The target is a BLUF domain-containing protein.

Target sequence: MKTSIHTVCYVSTAISTITNDNVNEVFDGIVEKNLSLGITGVLLFSHENFMQVMEGPPHNLLPLYETIKRDQRHHHIIEILNQSTSERMFENYQTGFSIVDNSDQIFSLQKYLRFIEDNFDGAVKKRAEVVRPFIY

Starting minibinder sequence: MTDEEREELADVLESMMRRITPGQPGSAERAPRYPEYGRALVAEQDEETLRNNLDVARAARAQ

Modelled complex:
């Protein structure tokens, strides 16, 4: 039987000391940590803002999201999605969780989300439609 | 939430979309306006989420 999945998407403002030059160092190990918790998704950093999509088991995801909301490295968090879902959007994207912070990675993510919008139906398509406008 | 407050939040969401992704990297062109996007998100969110997001949006503009 498939495991229950929860999806969270938020946007936020990064503190001014986080830049494209240091964001991967600032979040060193996040990919491995999230995957060990069964969490797939992306962390996008662009123009001093974050957008993150996280999908995974609610017992790991929801406490992590509470920790993220308290993290002082960003502020003005606006929640875009927070819902139970039956399937993942990012399980097959890269290693399953990615930090996206340069033009090549942004372009790759844009293409992936357009592929989902064009080739899938139902809830997955709708989630891709919610996320894609943030990564023009 | 009032209709005016819903429109305020919709405008903020569209503005944040444009701020995060203002266009292709290295392009002089800005992302096109997408006013229906913010309205669609507002229509799908529950009242508690809408209120929290609006409070955050207002705090951000006061900075």
């Amino acid at each position: 039987m498939k495991t229950s999945i929860h999806t969270v998407c938020y946007v936020s403002t990064a503190i001014s000391t986080i830049t494209n030059d240091n964001v991967n160092e600032v979040f060193d190990g996040i990919v491995e940590k999230n995957l060990s918790l069964g969490i797939t998704g992306v962390l996008l950093f662009s123009h001093e803002n974050f957008m993150q999509v996280m999908e995974g088991p609610p017992h790991n995801l929801l406490p992590l999201y509470e920790t993220i909301k308290r993290d002082q490295r960003h502020h003005h968090i606006i929640e875009i999605l927070n819902q139970s879902t039956s399937e993942r959007m990012f399980e097959n994207y890269q290693t399953g969780f990615s930090i996206v912070d340069n033009s090549d990675q942004i372009f790759s993510l844009q293409k992936y989300l357009r592929f989902i919008e064009d080739n899938f139906d139902g809830a997955v398509k709708k989630r891709a439609e919610v996320v894609r406008p943030f990564i023009y | 939430m009032t209709d005016e407050e819903r429109e305020e939040l919709a405008d903020v969401l569209e503005s944040m979309m444009r701020r995060i992704t203002p266009g292709q990297p290295g392009s002089a062109e800005r992302a096109p306006r997408y006013p229906e996007y913010g309205r669609a998100l507002v229509a799908e969110q529950d009242e508690e989420t809408l209120r929290n997001n609006l409070d955050v949006a207002r705090a951000a503009r006061a900075q």

All structures here were predicted, and every binding outcome was computed from them rather than measured.

The first design made M16A, N53E and V56L in the starting binder, the initial baseline. All three original residues touched target I78; M16 also met V11, V56 met H76, and N53 hydrogen-bonded to the backbone of E79. The edits greatly weakened predicted binding. No reliable pose emerged, so the damage could not be traced to one edit.

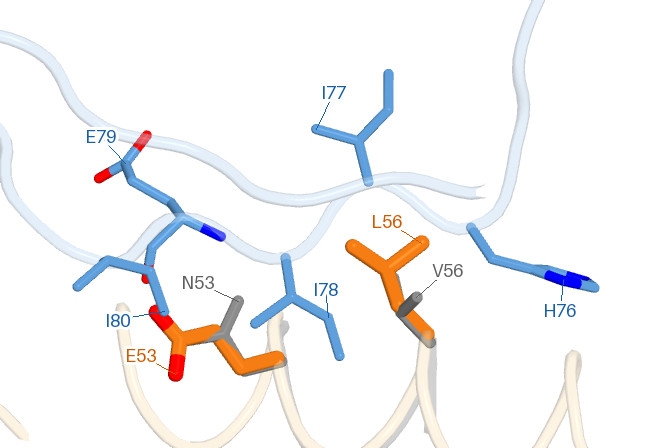
Binder edits N53E and V56L on the earlier pose near target H76, I78 and E79, with old side chains gray, new ones orange and target residues blue. Each close-up shows one of several predicted models, with close polar atoms joined by dashes; the description keeps to bonds found in a majority of the models.

The next design paired Q45W with N53E, replacing two amides that hydrogen-bonded to the backbone of target E79. Predicted affinity was severely compromised. The binder could not be placed with confidence, perhaps because those bonds were disrupted and a new negative charge sat beside an acidic residue.

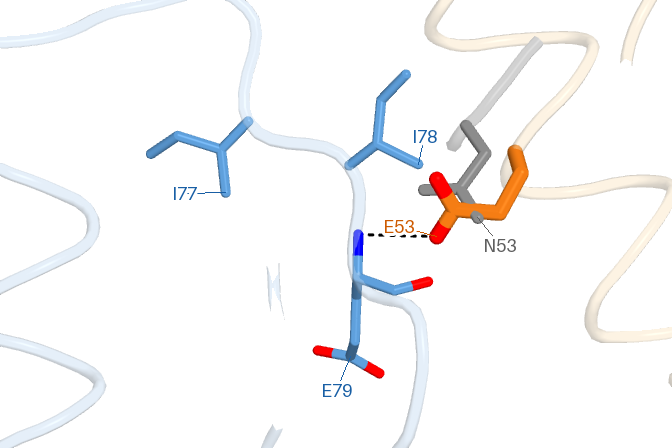
Binder edit N53E beside target I77, I78 and E79.

Y37F, V56Y and A59H followed. Binder Y37 had lain against target V130, P133 and F134, hydrogen-bonding to the V130 backbone, while V56 touched target H76 and I78, and A59 grazed H76. The variant performed far worse than the baseline in prediction. Its pose was uncertain; the missing hydroxyl and crowding near target H76 were both possible causes.

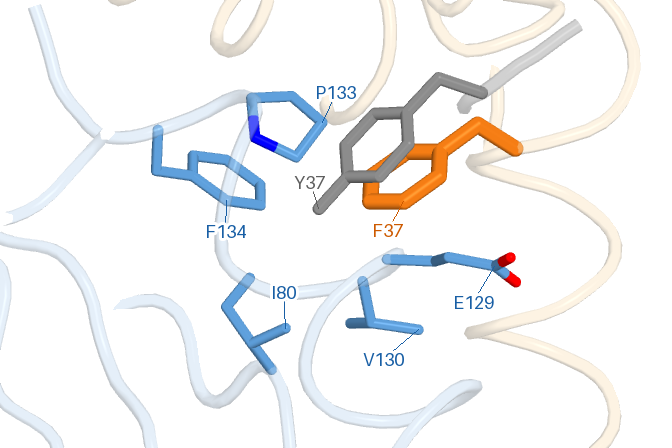
Binder edit Y37F with target V130, P133 and F134.

L13A and Y37Q changed the same tyrosine and a first-helix leucine that brushed target I78, I80 and F134. This variant was predicted to perform worse than the baseline. No dependable pose resulted, though both edits removed nonpolar surface that may have helped cover target F134.

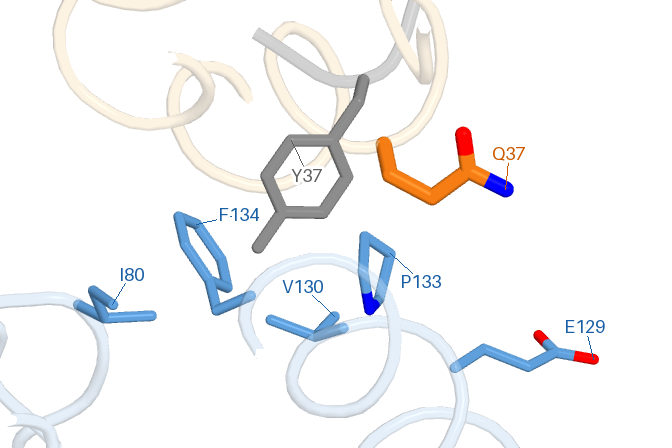
Binder edit Y37Q near target I80, V130 and F134.

Q24W, N53K and A59Y replaced a loop glutamine hydrogen-bonded to target Q110, the asparagine bonded to target E79, and the alanine near target H76. Versus the baseline, modelled binding was much worse. There was no trustworthy pose, but designs with either charge at binder position 53 had now fared poorly, hinting that a neutral amide suited the target's strand backbone.

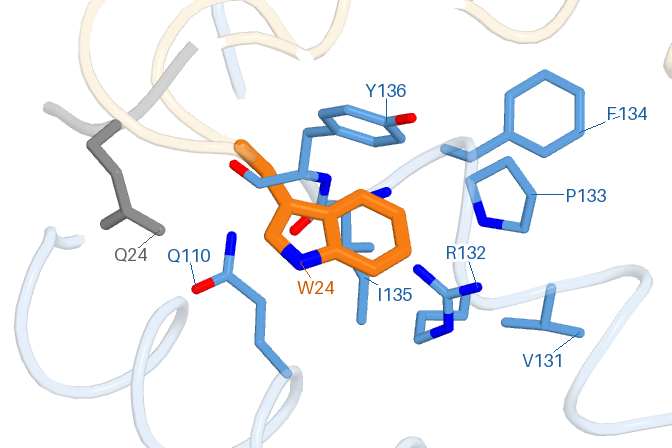
Binder edit Q24W on the earlier pose, with target Q110 and V131 through Y136.

E7Q and T21S both fell in the first helix. E7 had no lasting contact, whereas T21 touched target F134, I135 and Y136 and hydrogen-bonded to the backbones of F134 and Y136. Predicted binding improved greatly, and this became the baseline. Binder S21 and R19 now made backbone hydrogen bonds to target H47, and binder P22 moved from H47 to target I106 and I135. Dropping threonine's methyl may have let the helix end settle differently, although E7Q could also have contributed.

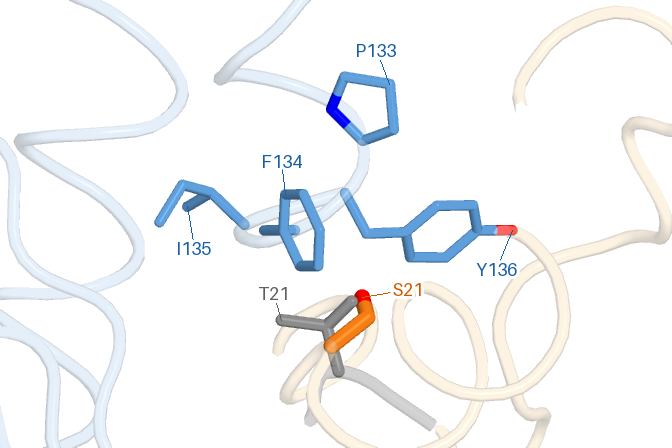
Binder edit T21S beside target F134, I135 and Y136.

Onto that baseline went M16L, P22K and Y37E. M16 had touched target V11 and I78, P22 target I106 and I135, and Y37 the target patch of V130, P133 and F134. The edits strengthened predicted binding and were carried forward. Binder E37 formed a salt bridge with target R132 while still touching P133, binder K22 lay against target H47 with a backbone hydrogen bond, and L16 made only glancing contacts. The new charge pair plausibly repaid the lost aromatic packing, but its effect was not isolated.

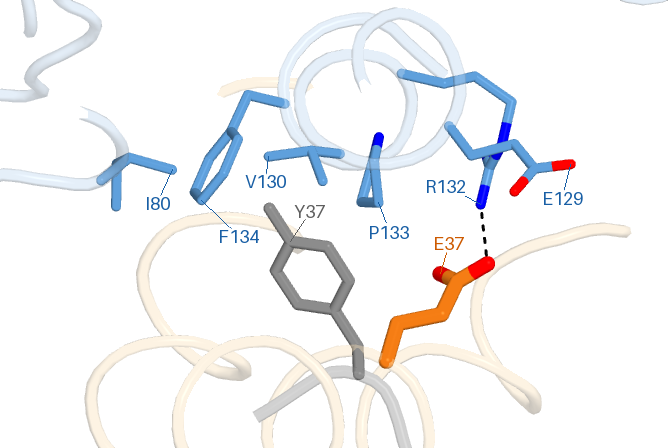
Binder edit Y37E with target V130, R132, P133 and F134.

The next design combined P25G, E37V and A60N. In the loop, P25 had touched target F107 and made a backbone hydrogen bond to Q110; E37 paired with target R132, and A60 touched target H76. Computed affinity was compromised. Binder N60 added a hydrogen bond to target H76, but G25 lost steady contact and V37 kept only target P133. The lost salt bridge and a floppier loop probably outweighed the gain.

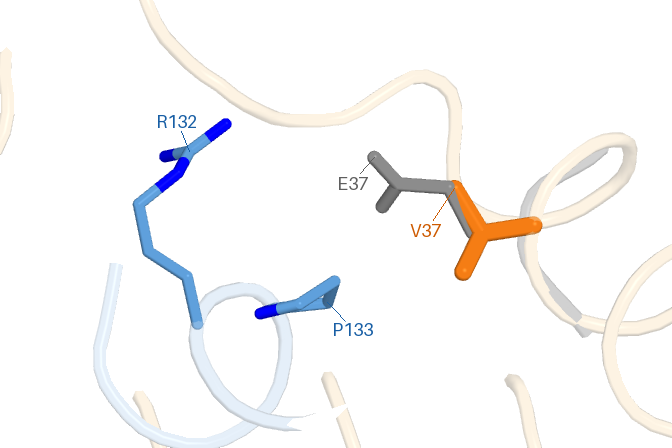
Binder edit E37V beside target R132 and P133.

L16D and E37R altered the leucine that skimmed target V11, N49, I78 and F134, and the glutamate paired with target R132. The variant performed far worse than the baseline in the prediction and had no reliable pose. Aspartate would be costly to bury on a largely nonpolar surface, and arginine would likely repel target R132.

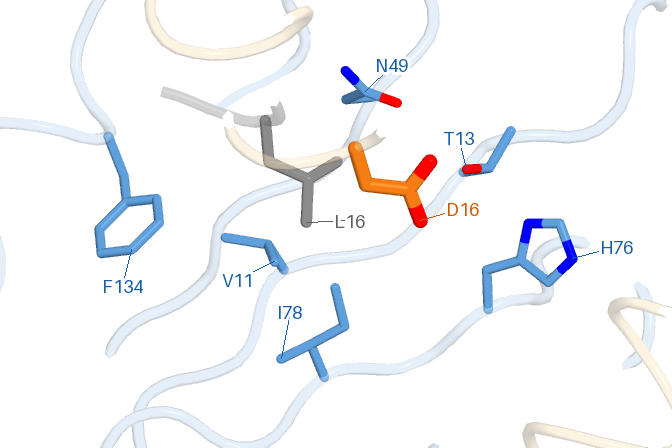
Binder edit L16D near target V11, N49, I78 and F134.

L16T changed that lightly engaged leucine again, alongside E44L at a second-helix position with no stable contact. This variant was expected to fall far short of the baseline. Binder T16 touched target V11 and F134, and L44 reached target V130, but the pose shifted and binder I20 lost target V11 and its backbone bond to S46. The new contacts seemingly came at the expense of more useful ones.

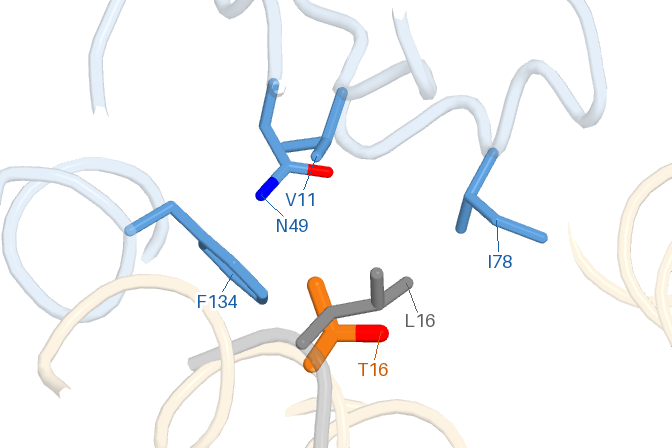
Binder edit L16T with target V11, N49, I78 and F134.

M17Y and I20T changed the first helix's nonpolar face. M17 had rested on target P133 and F134, and I20 on target V11, N49 and F134, with a backbone bond to S46. Versus the baseline, predicted binding was far worse. The pose was unresolved; a rigid ring at 17 or a smaller, polar residue at 20 could have spoiled the fit around target F134.

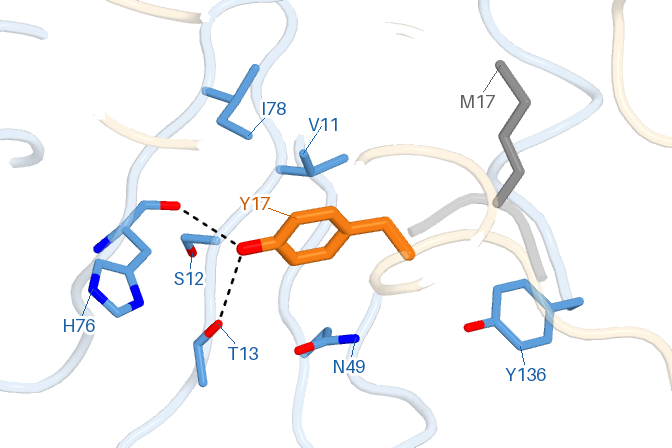
Binder edit M17Y, with target V11, N49, I78 and Y136 among the residues drawn.

P25H, R30F and A60L came next. P25 had engaged target F107 and Q110, R30 lay against target Y136 and the like-charged R132, and A60 touched target H76. Modelled binding deteriorated sharply. Binder F30 met target F107, Q110, K111 and R114, H25 moved to target Y136, and L60 stayed on target H76. However, binder E37 lost its salt bridge, and binder Y34 lost target P133 and its hydrogen bond to Y136. Accommodating the new rings may have pulled the second helix off these partners.

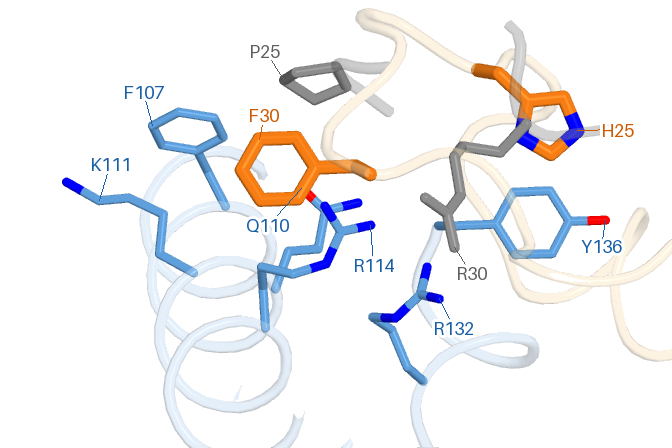
Binder edits R30F and P25H near target F107, R114, R132 and Y136, with the old binder laid onto the new pose.

K22R and E37D preserved the charges of the lysine on target H47 and the glutamate paired with target R132. They greatly weakened predicted binding. Binder R22 still touched target H47 but lacked the backbone bond, and D37 merely grazed target P133, without a salt bridge. Aspartate is one methylene shorter than glutamate, so reach probably mattered as well as charge.

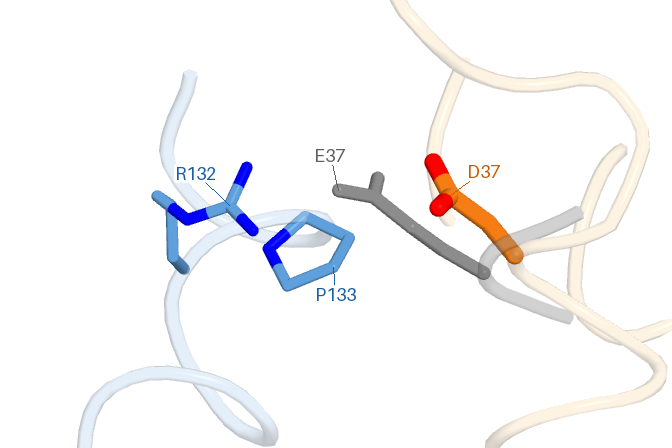
Binder edit E37D beside target R132 and P133.

I20M, L41I and A60I exchanged one nonpolar residue in each helix. I20 had touched target V11, N49 and F134; L41, target I80, V130 and F134; and A60, target H76. Predicted affinity improved, making this the baseline. Binder M20 reached target L44, F50 and M51 while keeping N49, F134 and the backbone bond to S46. I41 retained the leucine's partners, and I60 added target I78. The long, flexible methionine likely fitted further along the target's strands, though the three edits shared the credit.

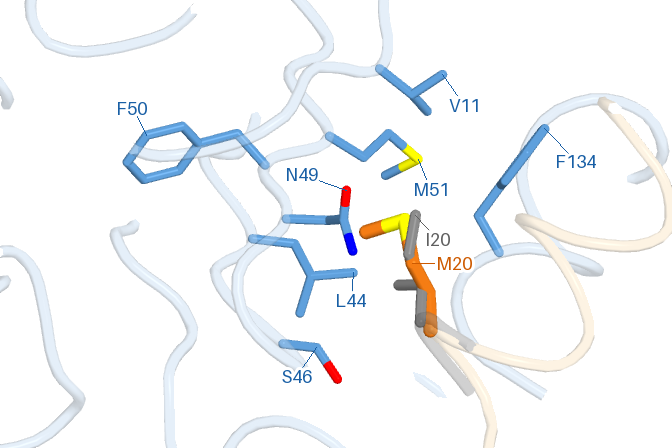
Binder edit I20M among target L44, N49, F50, M51 and F134.

M17Y and S21T then replaced the methionine on target P133 and F134 and the serine that now touched target Y136. In the model, the variant performed far worse than the baseline. Binder Y17 kept the same partners and T21 touched target F134, I135 and Y136, but binder M20 lost target F50, M51 and F134. Added bulk nearby may have levered that methionine away.

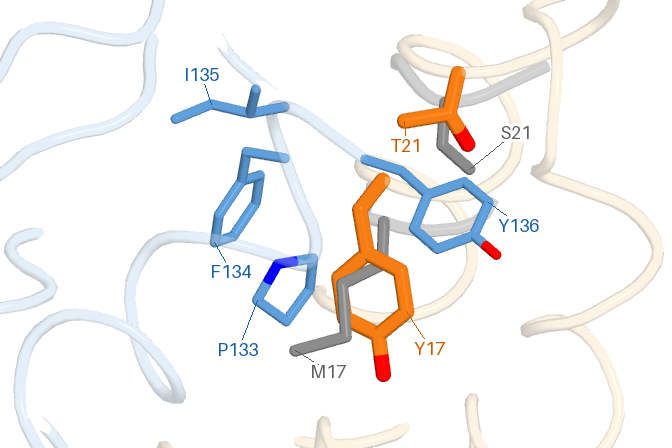
Binder edits S21T and M17Y against target P133 through Y136.

Q24Y, S27I and R30F spanned the loop and second helix. Q24 had touched target I106 and S27 target Y136, while R30 lay on target R132 and Y136 and now formed a salt bridge with E117. The variant was predicted to perform worse than the baseline. Y24 added target S103, I27 met target Q110, K111 and R114, and F30 met target R114 and R132. These gains apparently did not offset losing the salt bridge and binder Y34's hold on target P133 and Y136.

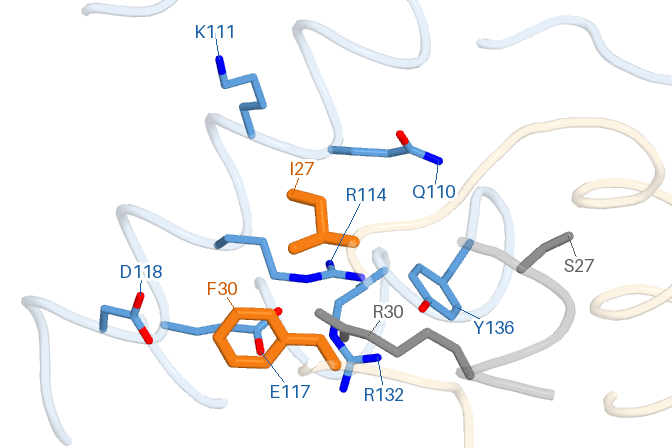
Binder edits R30F and S27I near target Q110, R114, E117 and R132, with the old binder laid onto the new pose.

M20S, Q24W and A59H replaced the methionine nestled against target L44, F50, M51 and F134, the glutamine on target I106 and the alanine on target H76. Versus the baseline, computed binding was much worse. No credible pose was found. Serine could hardly fill the methionine's space, although either new ring might also have interfered.

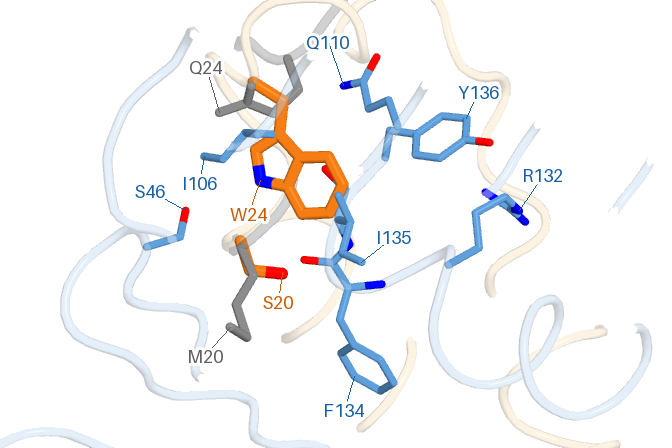
Binder edits M20S and Q24W on the earlier pose, near target S46, I106, Q110 and F134.

R30S, E37N and Q45Y changed the salt-bridge partners of target E117 and R132, plus the glutamine bonded to the backbones of target E79 and I80. Expected binding deteriorated greatly. Y45 still bonded to target E79 and touched I80, but S30 had no lasting contact and N37 kept only target P133. Binder Y34 lost contacts too, suggesting that the charge pairs had helped seat the second helix.

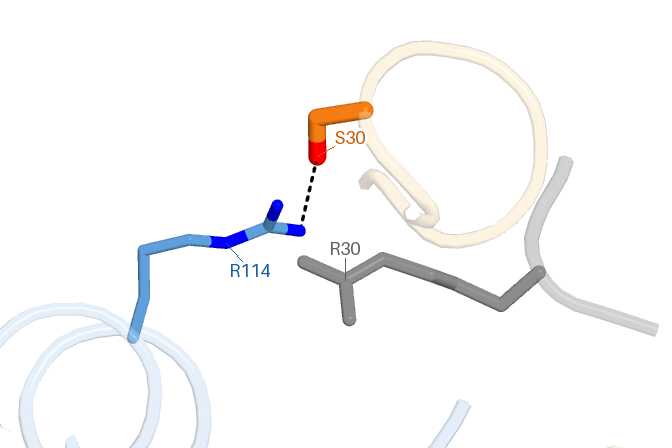
Binder edit R30S near target R114, with the old binder laid onto the new pose.

M20V and K22P altered the methionine on the target's strands and a lysine that by now only brushed target H47. The edits severely weakened predicted binding. The pose shifted, neither new residue held a contact, and binder R19 lost its hydrogen bonds to target H47 and its salt bridge with E48. Valine may have been too short; proline had occupied position 22 in earlier baselines, though in different surroundings.

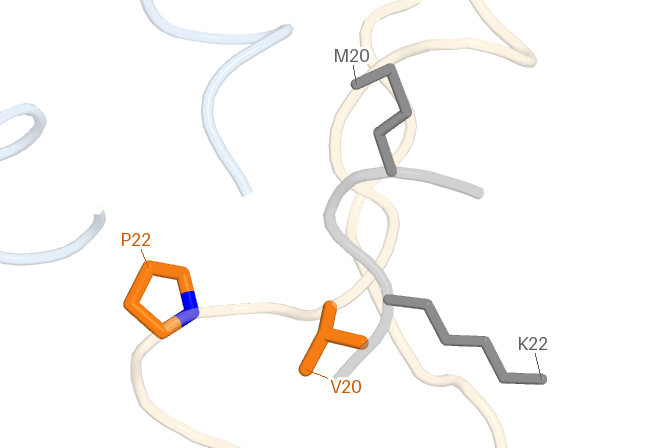
Binder edits M20V and K22P, with the old binder laid onto the new pose and no target residue near enough to draw.

The best design overall carried E7Q, M16L, I20M, T21S, P22K, Y37E, L41I and A60I. It was predicted to bind far better than the start, with a confidently modelled interface.

Final sequence: MTDEERQELADVLESLMRRMSKGQPGSAERAPRYPEEGRAIVAEQDEETLRNNLDVARAIRAQ

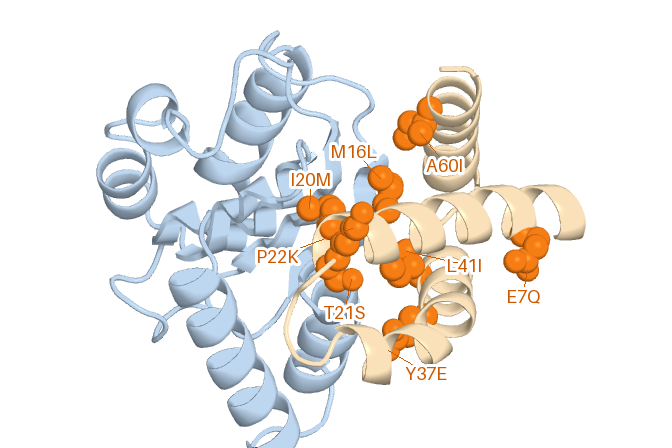
The final complex, with the target pale blue, the binder pale orange and side chains that differ from the start as orange spheres.

Against this target, the predictions favored a nonpolar core around target F134 and the nearby strands: methionine at binder position 20 reaching target L44, F50 and M51, supported by binder M17 and an aliphatic residue at 41. They accommodated leucine at 16 and favored designs with a small serine at 21. On the third helix, binder V56 and I60 covered target H76 and I78.

Around that core, they favored polar groups with suitable reach: glutamate at 37 for target R132, arginine at 30 for target E117, arginine at 19 for target H47 and E48, and amides at 45 and 53 for the backbone of target E79. Binder Y34 on target P133 and Y136 also appeared worth protecting, since several poorer designs loosened it.

The predictions disfavored designs with small or polar residues at 16 or 20, tyrosine at 17, a charge at 53, large rings at 24, 30 or 59, or a replacement for E37, even aspartate. Because edits always came in groups, these preferences remained inferences. Repeatedly, though, a new contact failed to help predicted binding when established ones were lost along with it.